# Reading a helical face and a basic tail: an Fv against a CHCH-domain protein

## The starting pose

The target was coiled-coil-helix-coiled-coil-helix domain-containing protein 7 from the mayfly *Cloeon dipterum*, possibly only one domain of it. The binder was an antibody Fv, with its heavy chain written HC and its light chain LC. Both the structures and the rankings below are computed, not measured: each ranking reflects how a structure prediction model scored the modelled interface. Residues are numbered sequentially along each chain as shown.

Target sequence: MRNDPAKLTSEYNNPCLKEQELSFKCMHDNNFDRDSCTNVFKNYQVCKEFWNHIKVQRRRDGIKPYMPPPEERDQIKSDYLNSRKKW

Starting Fv, heavy then light chain: VH: QVQLLESGGKLVKPGGSLRLSCAASGFTFSKYDMIWIRQAPGKGLEWISYIDGDGSNIIYADSLMGRFTISRDNAKNSLYLQMNSLRTEDTAVYYCAREINLEEIFEGSTEISGHWGQGTLVTVSS VL: DIVMTQSPLSLPVTPGEPASISCRSSQSLRDSYGLTGLEWYLQKPGQSPQLLIYLAFINASGVPDRFSGSGSGTDFTLKISRVEAEDAGVYYCMQDLTGRYTFGGGTKVEIK

Here is the predicted structure of the unmutated complex.
């Protein structure tokens, strides 16, 4: 099934689209009370930090596209989790 | 309700052996890496051992000098610490702890928690 | 091993006032993917430690927003915006970057 072209562009450029949408949903569901959504915002910030670091490293290494395409992202997350398993 | 309950701490003479147990409930035990930490009376926290969820990766603090063995039995939801050649400096409260699971962060969970048991006191004295 | 140094050792605080606790590591706690392997714990009198902050910045489940973590590289801070009586205890930082975990020496927060 073909996705909306605007959504495909957003996913290609924004690996944290789900976390961003959860942040908006949390705000909507809580009458725009930011204090109710602090952990959702922090999770979104962690996601952005993770993928921005990877983008910067790929730019440094000359690997294009600098933001990994969606199909590579699950493997990259798996590689990270394995690197944290202490050997 | 996540629960960790240590047991087996008692008074032991130097050179003796003791096995500690940690009973887990309220979560899928095999999904979580586990650690042992100790705290001597009036002192800070000291990590002593790590074991991953399936038991295949084990790490010890150098200060143990090979005297302790961590293990787990996922069928019994239990973590163990076998302590041999005990010394007076091993006197401490021993805690088992469940580490946070970073995979849950990438799955979008906002309810990440770590949990420590209440501890069991081991006293090594002549 | 990575050495974790906390300051101050003791911090008396009047209820309702802010508190700030420092933790320094002997090397960067940023992993190869850009995330920071630092946690904060509170051990209340007579209790086991409880997780407050993970990944340097994120409050664990159930931890009130008056607790916040900040810092970069080797210098980290835990802030309590308005200290309450139940916040008394010993605060520890811990690095979980390597398979050889290390704790700071602790900061005792006392309510005056």
């Amino acid at each position: 099934m073909r996705n909306d072209p605007a959504k495909l562009t957003s996913e290609y450029n924004n690996p944290c689209l789900k976390e961003q949408e959860l942040s908006f949903k949390c705000m909507h569901d809580n009458n725009f009370d930011r204090d109710s959504c602090t952990n959702v915002f922090k999770n979104y910030q962690v996601c952005k930090e993770f993928w921005n670091h990877i983008k910067v490293q790929r730019r440094r290494d000359g690997i294009k596209p600098y933001m990994p395409p969606p199909e590579e992202r699950d493997q990259i997350k798996s590689d990270y989790l394995n690197s944290r398993k202490k050997w | 309700q996540v629960q960790l309950l240590e047991s087996g701490g008692k008074l032991v003479k130097p050179g003796g052996s003791l096995r500690l147990s940690c009973a887990a409930s309220g979560f899928t035990f095999s999904k979580y890496d586990m650690i042992w930490i100790r705290q001597a009376p009036g002192k800070g926290l000291e990590w002593i051992s790590y074991i991953d969820g399936d038991g295949s990766n084990i790490i010890y603090a150098d200060s143990l000098m090979g005297r302790f063995t961590i293990s787990r039995d996922n069928a019994k939801n239990s973590l163990y610490l076998q302590m041999n050649s005990l010394r007076t400096e091993d006197t401490a409260v021993y805690y088992c702890a469940r580490e946070i699971n970073l995979e849950e962060i990438f799955e979008g969970s906002t309810e990440i928690s770590g949990h420590w048991g209440q501890g069991t006191l081991v006293t090594v004295s002549s | 091993d990575i050495v974790m140094t906390q300051s101050p050792l003791s911090l008396p605080v009047t209820p309702g006032e802010p508190a700030s606790i420092s933790c320094r590591s002997s090397q960067s706690l940023r992993d190869s993917y850009g995330l920071t392997g630092l946690e904060w714990y509170l051990q209340k009198p007579g209790q086991s430690p409880q997780l407050l902050i993970y990944l340097a910045f994120i409050n664990a489940s159930g931890v009130p927003d008056r607790f916040s973590g900040s810092g970069s590289g080797t210098d980290f801070t835990l802030k309590i915006s308005r200290v309450e009586a139940e916040d008394a205890g010993v605060y520890y930082c811990m690095q979980d970057l390597t398979g050889r975990y290390t704790f700071g020496g602790g900061t005792k927060v006392e309510i005056k």

In the starting model, the Fv sat across target helices and the basic stretch that follows them, R84, K85 and K86, ending in W87. Three LC CDR-L1 residues faced the helices: Y33 packed on F50, I54 and Y80, L35 on V46, F50 and Y80, and D31 hydrogen-bonded to Y80 and paired its charge with R84. CDR-L2 lay along N39, K42 and V46. HC F106, in CDR-H3, packed on F50, K77, Y80 and L81. Toward the tail, HC CDR-H2 met K86 and W87, while LC D96 in CDR-L3 formed a salt bridge with R84.

## The basic tail and the polar rim

The first design carried LC G37F, in CDR-L1. Glycine has no side chain to offer, and G37 made only slight contact with target R84. The substitution ranked level with the running best, which stayed as it was. F37 now packed on R84, but HC N57 lost its hydrogen bond to K86 and LC L35 lost its packing on V46 and F50. Gains and losses may have roughly cancelled.

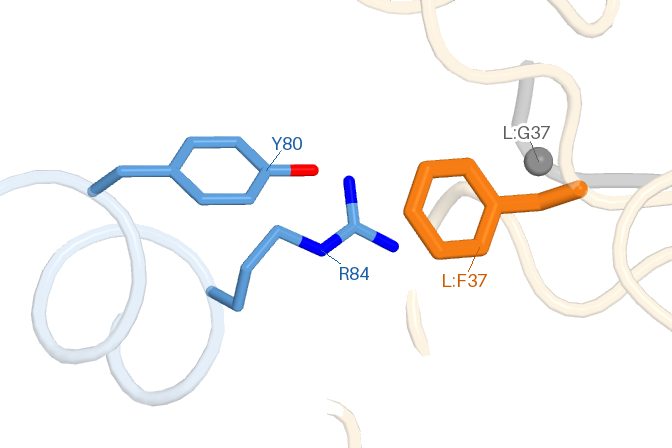
LC G37F beside target residues Y80 and R84, with the old side chain in gray, the new one in orange and the target's residues in blue. The close-ups each come from a single predicted structure, whose polar contacts are dashed; the text goes by what most predictions agree on, which may be fewer bonds.

The second design paired HC N57D with LC G34A. N57, in CDR-H2, used its side chain to hydrogen-bond to the backbone of target K86; G34, in CDR-L1, lightly touched H53. The pair scored far below the running best and was not carried forward. The model settled on no reliable placement, so no new contacts can be read. An acid near K85 and K86 might have been expected to suit, so charge alone does not explain the fall, and the two substitutions cannot be separated.

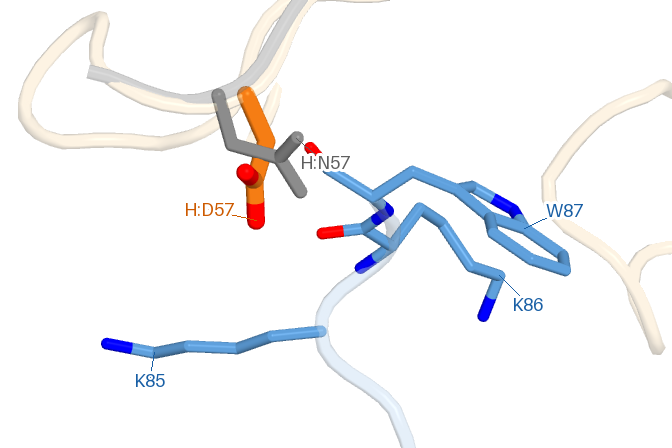
HC N57D near target residues K85, K86 and W87.

Next came LC N59R with LC T98D. N59, in CDR-L2, hydrogen-bonded to N39 through its backbone and to K42; T98, in CDR-L3, made slight contact with K86. This design underperformed in silico, and the running best stood. Again the pose was too uncertain to interpret. Arginine at 59 would probably have set positive charge beside K42, a plausible cost, though T98D changed at the same time.

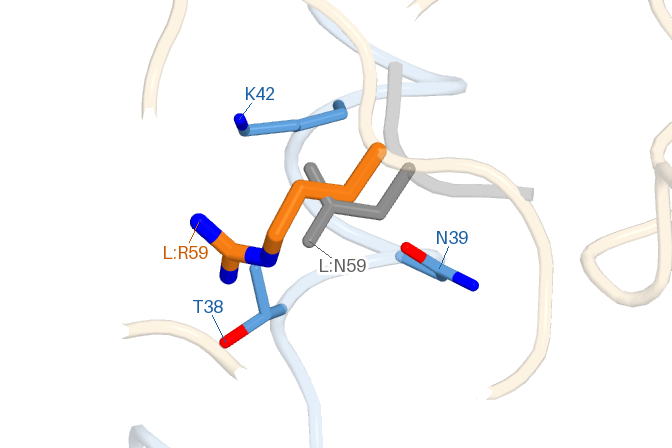
LC N59R near target residues T38, N39 and K42.

## The heavy-chain loop over the helices

HC S113D altered a CDR-H3 residue with no steady contact to the target. The design came out even with the running best, which was kept. D113 also found no partner, while LC D65 lost its hydrogen bond to and packing on T38. The even result fits a position that does not face the target.

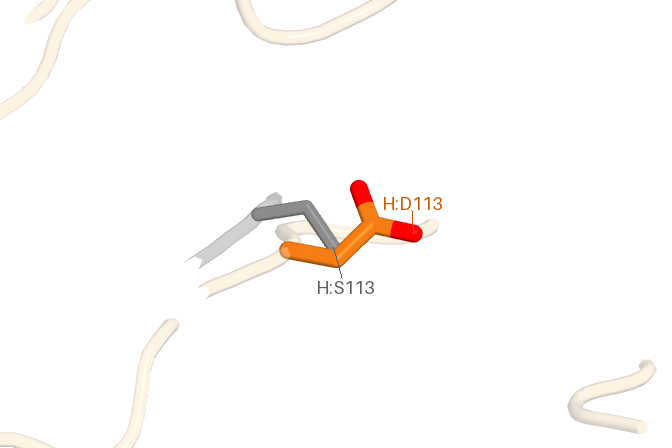
HC S113D, with no target residue close enough to be drawn.

The following design combined HC E107S and HC G108L, both in CDR-H3, with LC Y33F. E107 and G108 only grazed K18 and N43 respectively, whereas Y33 packed on F50, I54 and Y80. There was no real change in the score, and none of the three was retained. L108 packed on K18, E19 and L22, S107 had no steady contact, and F33 kept Y33's partners while adding D79 and S83. LC N59 lost its backbone hydrogen bond to N39. Leucine's added nonpolar surface may have been offset elsewhere, but the three effects cannot be separated.

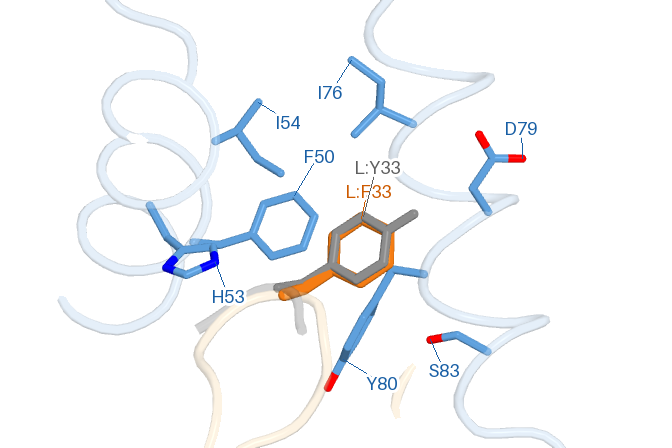
LC Y33F among target residues F50, H53, I54, I76, D79, Y80 and S83.

Another triple joined HC E103S, LC G37F and LC Y101Q. In CDR-H3, E103 packed on L81; G37 lightly touched R84; Y101, in CDR-L3, packed on K86. This design was superior by the score and became the running best. S103 kept only a slight touch on L81, F37 packed on R84 and Q101 had no steady contact, while HC L102 gained packing on L81. HC Y50, N57 and I59 all lost contacts with K86. Since G37F alone had ranked level, the gain must involve E103S, Y101Q or the combination; the contacts do not say which.

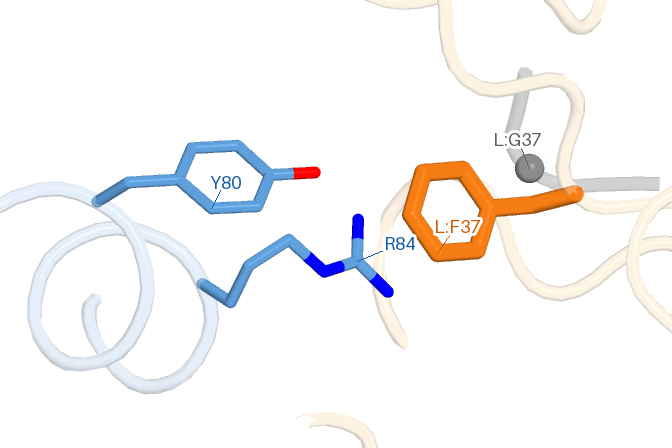
LC G37F beside target residues Y80 and R84, as modelled in the triple substitution.

## CDR-L2 and the aromatic patch

HC D54S and LC I58L were then introduced together. D54, in CDR-H2, had no steady target contact, while I58, in CDR-L2, packed on K42. The design ranked higher and was carried forward. L58 packed on N39, K42 and N43, though HC S109 lost a backbone hydrogen bond to N43 and HC T110 its packing on N39 and V40. S54 remained without a partner. The broader packing of L58 is a likely contributor, but D54S was never tested alone.

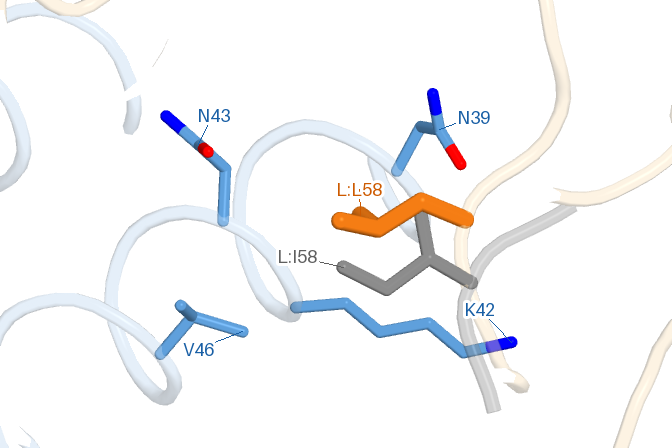
LC I58L near target residues N39, K42, N43 and V46.

On that background, LC Y33F was joined by LC L58P. Y33 still packed on F50, I54 and Y80, and L58 on N39, K42 and N43. The design fell far behind in the prediction and was dropped. No dependable pose emerged. Proline restricts the backbone, which may have disturbed CDR-L2, but this pair alone cannot show how much each substitution cost.

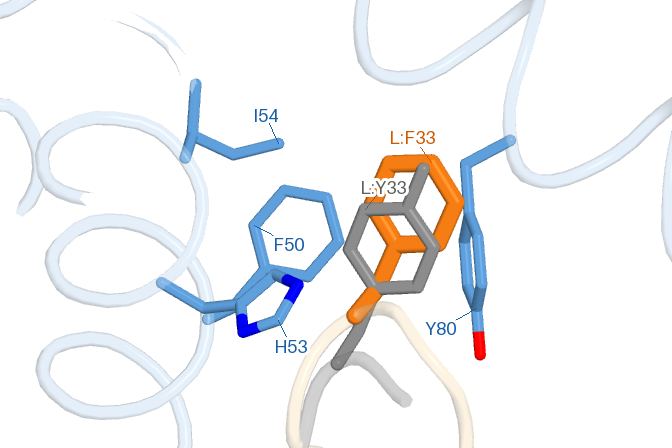
LC Y33F near target residues F50, H53, I54 and Y80, as modelled alongside L58P.

LC Y33F was next made by itself, with Y33's packing on F50, I54 and Y80 at stake. It ranked lower, though not by the large margin of the preceding pair, and the running best was unchanged. F33 kept all three partners and added H53, so the listed contacts do not explain the loss; the missing polar hydroxyl is one possibility. Because this design shared its background with the pair, the comparison suggests that L58P deepened the earlier fall.

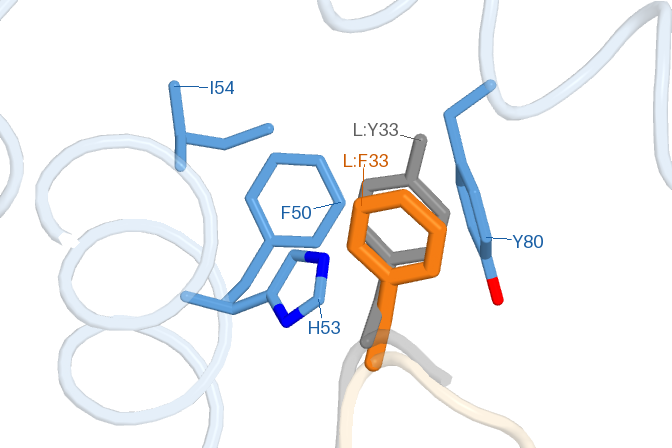
LC Y33F on its own, near target residues F50, H53, I54 and Y80.

## The CDR-H3 tip and the charged flanks

HC G108L returned, now with LC F57L. G108 made slight contact with K18, E19, L22 and N43; F57, in CDR-L2, packed on K42 and hydrogen-bonded to it through its backbone. The design outperformed the running best in silico and replaced it. L108 packed on V40 and N43, and L57 kept the backbone bond but not the packing. HC F106 shifted from K77, Y80 and L81 toward E19 and V46, and its backbone bonded to N43. Leucine's nonpolar contact with V40 may have helped, though F57L was not isolated.

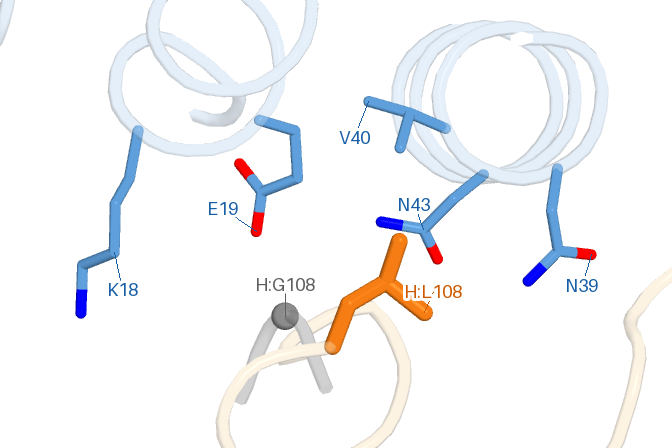
HC G108L near target residues K18, E19, N39, V40 and N43.

Three contact residues changed in the next design: HC Y50R, HC F106D and LC D96L. Y50 packed on K85; F106 packed on E19, V46, C47 and F50, with its backbone bonded to N43; D96 held a salt bridge with K85 and a backbone hydrogen bond to R84. The result scored far below the running best, which stood. R50 packed on W87, D106 formed a salt bridge with K77 but lay near the like charge of E19, and L96 kept only the backbone bond. HC E99 also lost its salt bridge with K85, although LC D31 gained one with R84. Losing an aromatic and an acid from matching surfaces probably hurt, but the shares are unknown.

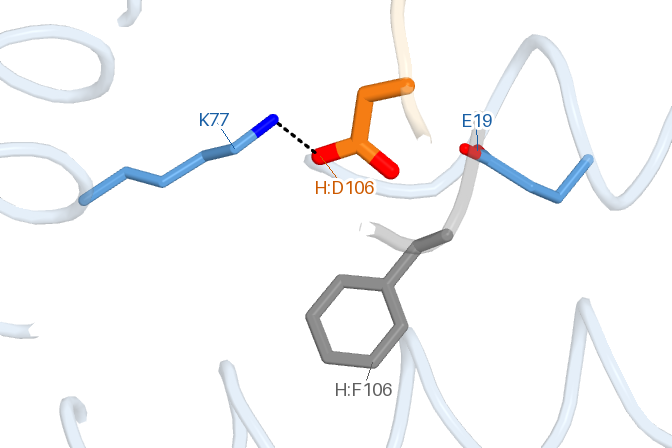
HC F106D near target residues E19 and K77, with the old binder laid onto the new pose.

HC S103E, restoring the original glutamate, was combined with LC Y33F. S103 hydrogen-bonded to K77 through its backbone, and Y33 packed on F50, I54 and Y80. The score barely moved, and neither substitution was adopted. E103 packed on L81, F33 kept all of Y33's partners, and HC F106 swung back to K77, Y80 and L81, giving up E19, V46 and its bond to N43. The even score suggests that F106 can use either nonpolar surface.

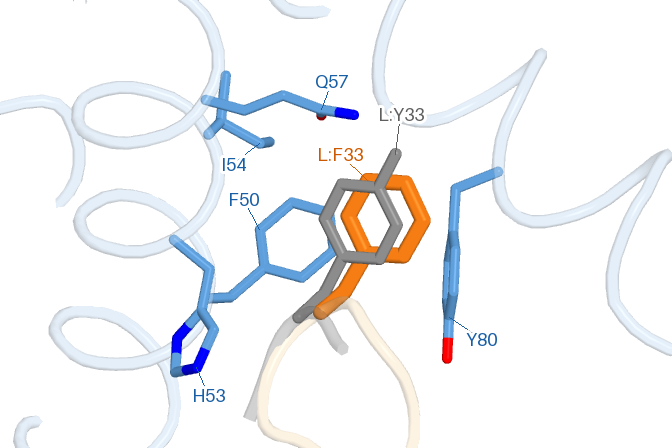
LC Y33F near target residues F50, H53, I54, Q57 and Y80, as modelled alongside S103E.

## The light-chain loops at the target's edge

LC R30S tested a CDR-L1 residue that only grazed E49 and H53. It ranked on a par with the running best, which was kept. S30 made no steady contact, consistent with R30 having contributed little in that model.

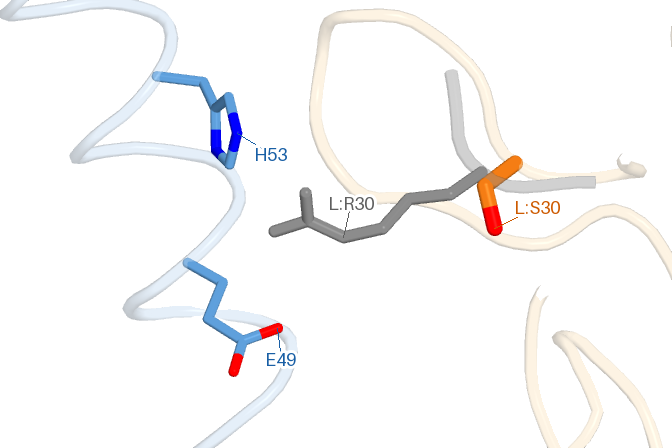
LC R30S near target residues E49 and H53.

LC R100P changed a CDR-L3 residue in slight contact with W87. The design scored above the running best and took its place. P100 touched W87 just as lightly, but HC W47 and Y50 now packed on W87, with Y50 leaving K85, and LC G99 formed a backbone-to-backbone hydrogen bond with K86. Removing a positive charge near R84, K85 and K86 may have eased repulsion.

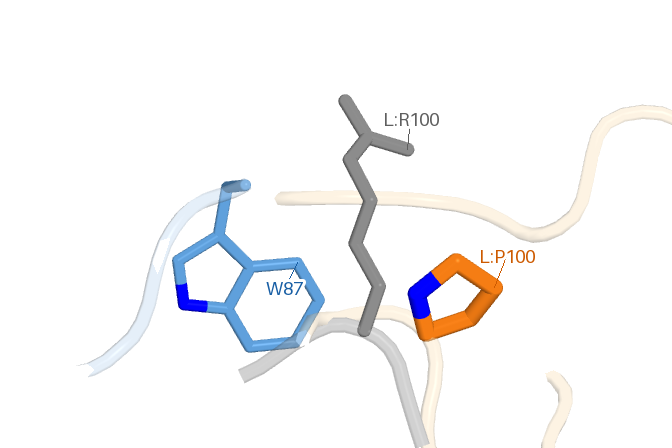
LC R100P beside target residue W87.

LC D31G removed the CDR-L1 side chain that hydrogen-bonded to and packed on Y80. It came out far behind in the prediction and was rejected. G31 barely met Y80, HC W47 and Y50 lost W87, and G99 lost its bond to K86, while Y50 returned to K85. With only one substitution made, the fall traces to D31, probably through its lost polar contact with Y80.

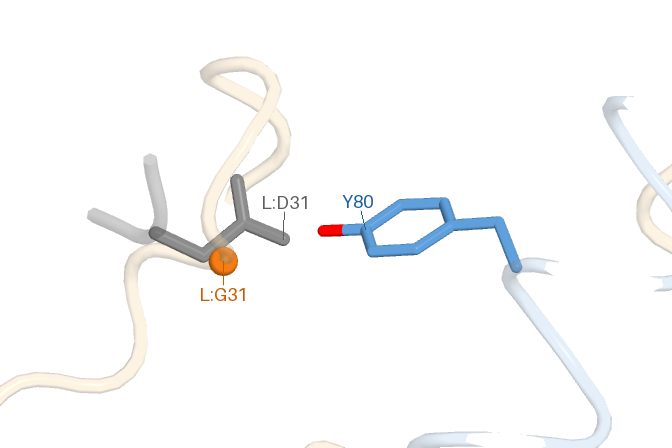
LC D31G beside target residue Y80.

The overall best was therefore the design completed by R100P. It carried HC D54S, E103S and G108L with LC G37F, F57L, I58L, R100P and Y101Q, and ranked far higher than the start, with a confident predicted interface.

Final Fv, heavy then light chain: VH: QVQLLESGGKLVKPGGSLRLSCAASGFTFSKYDMIWIRQAPGKGLEWISYIDGSGSNIIYADSLMGRFTISRDNAKNSLYLQMNSLRTEDTAVYYCAREINLSEIFELSTEISGHWGQGTLVTVSS VL: DIVMTQSPLSLPVTPGEPASISCRSSQSLRDSYGLTFLEWYLQKPGQSPQLLIYLALLNASGVPDRFSGSGSGTDFTLKISRVEAEDAGVYYCMQDLTGPQTFGGGTKVEIK

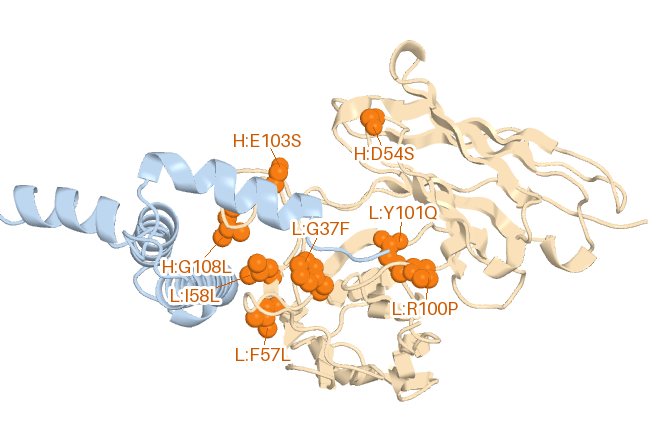
The whole final complex, with the target in pale blue, the binder in pale orange and the side chains that differ from the start as orange spheres.

## What this target wants from a binder

The predictions favor nonpolar and aromatic side chains over the helices. LC Y33 and L35 cover F50 and Y80, with Y33 also reaching I54. Tyrosine looks the safer choice at 33: phenylalanine ranked lower alone, yet level in two combinations. HC F106 serves the same surface, and aspartate there belonged to a design that fell far. Leucine at HC 108 and LC 58 appeared in designs that ranked higher, though never in isolation.

Polar and acidic groups suit the edges. LC D31 has the clearest support, through Y80. LC D96 matches the charges of R84 and K85, while HC W47, Y50 and I59 offer nonpolar surface to W87. Proline was favored at LC 100 but looks risky at LC 58. The predictions also advise caution with arginine at LC 59, near K42, and with aspartate at HC 57, although both were tested only alongside other changes. HC 113 and LC 30 tolerated substitution, and HC 103 showed no clear preference between serine and glutamate.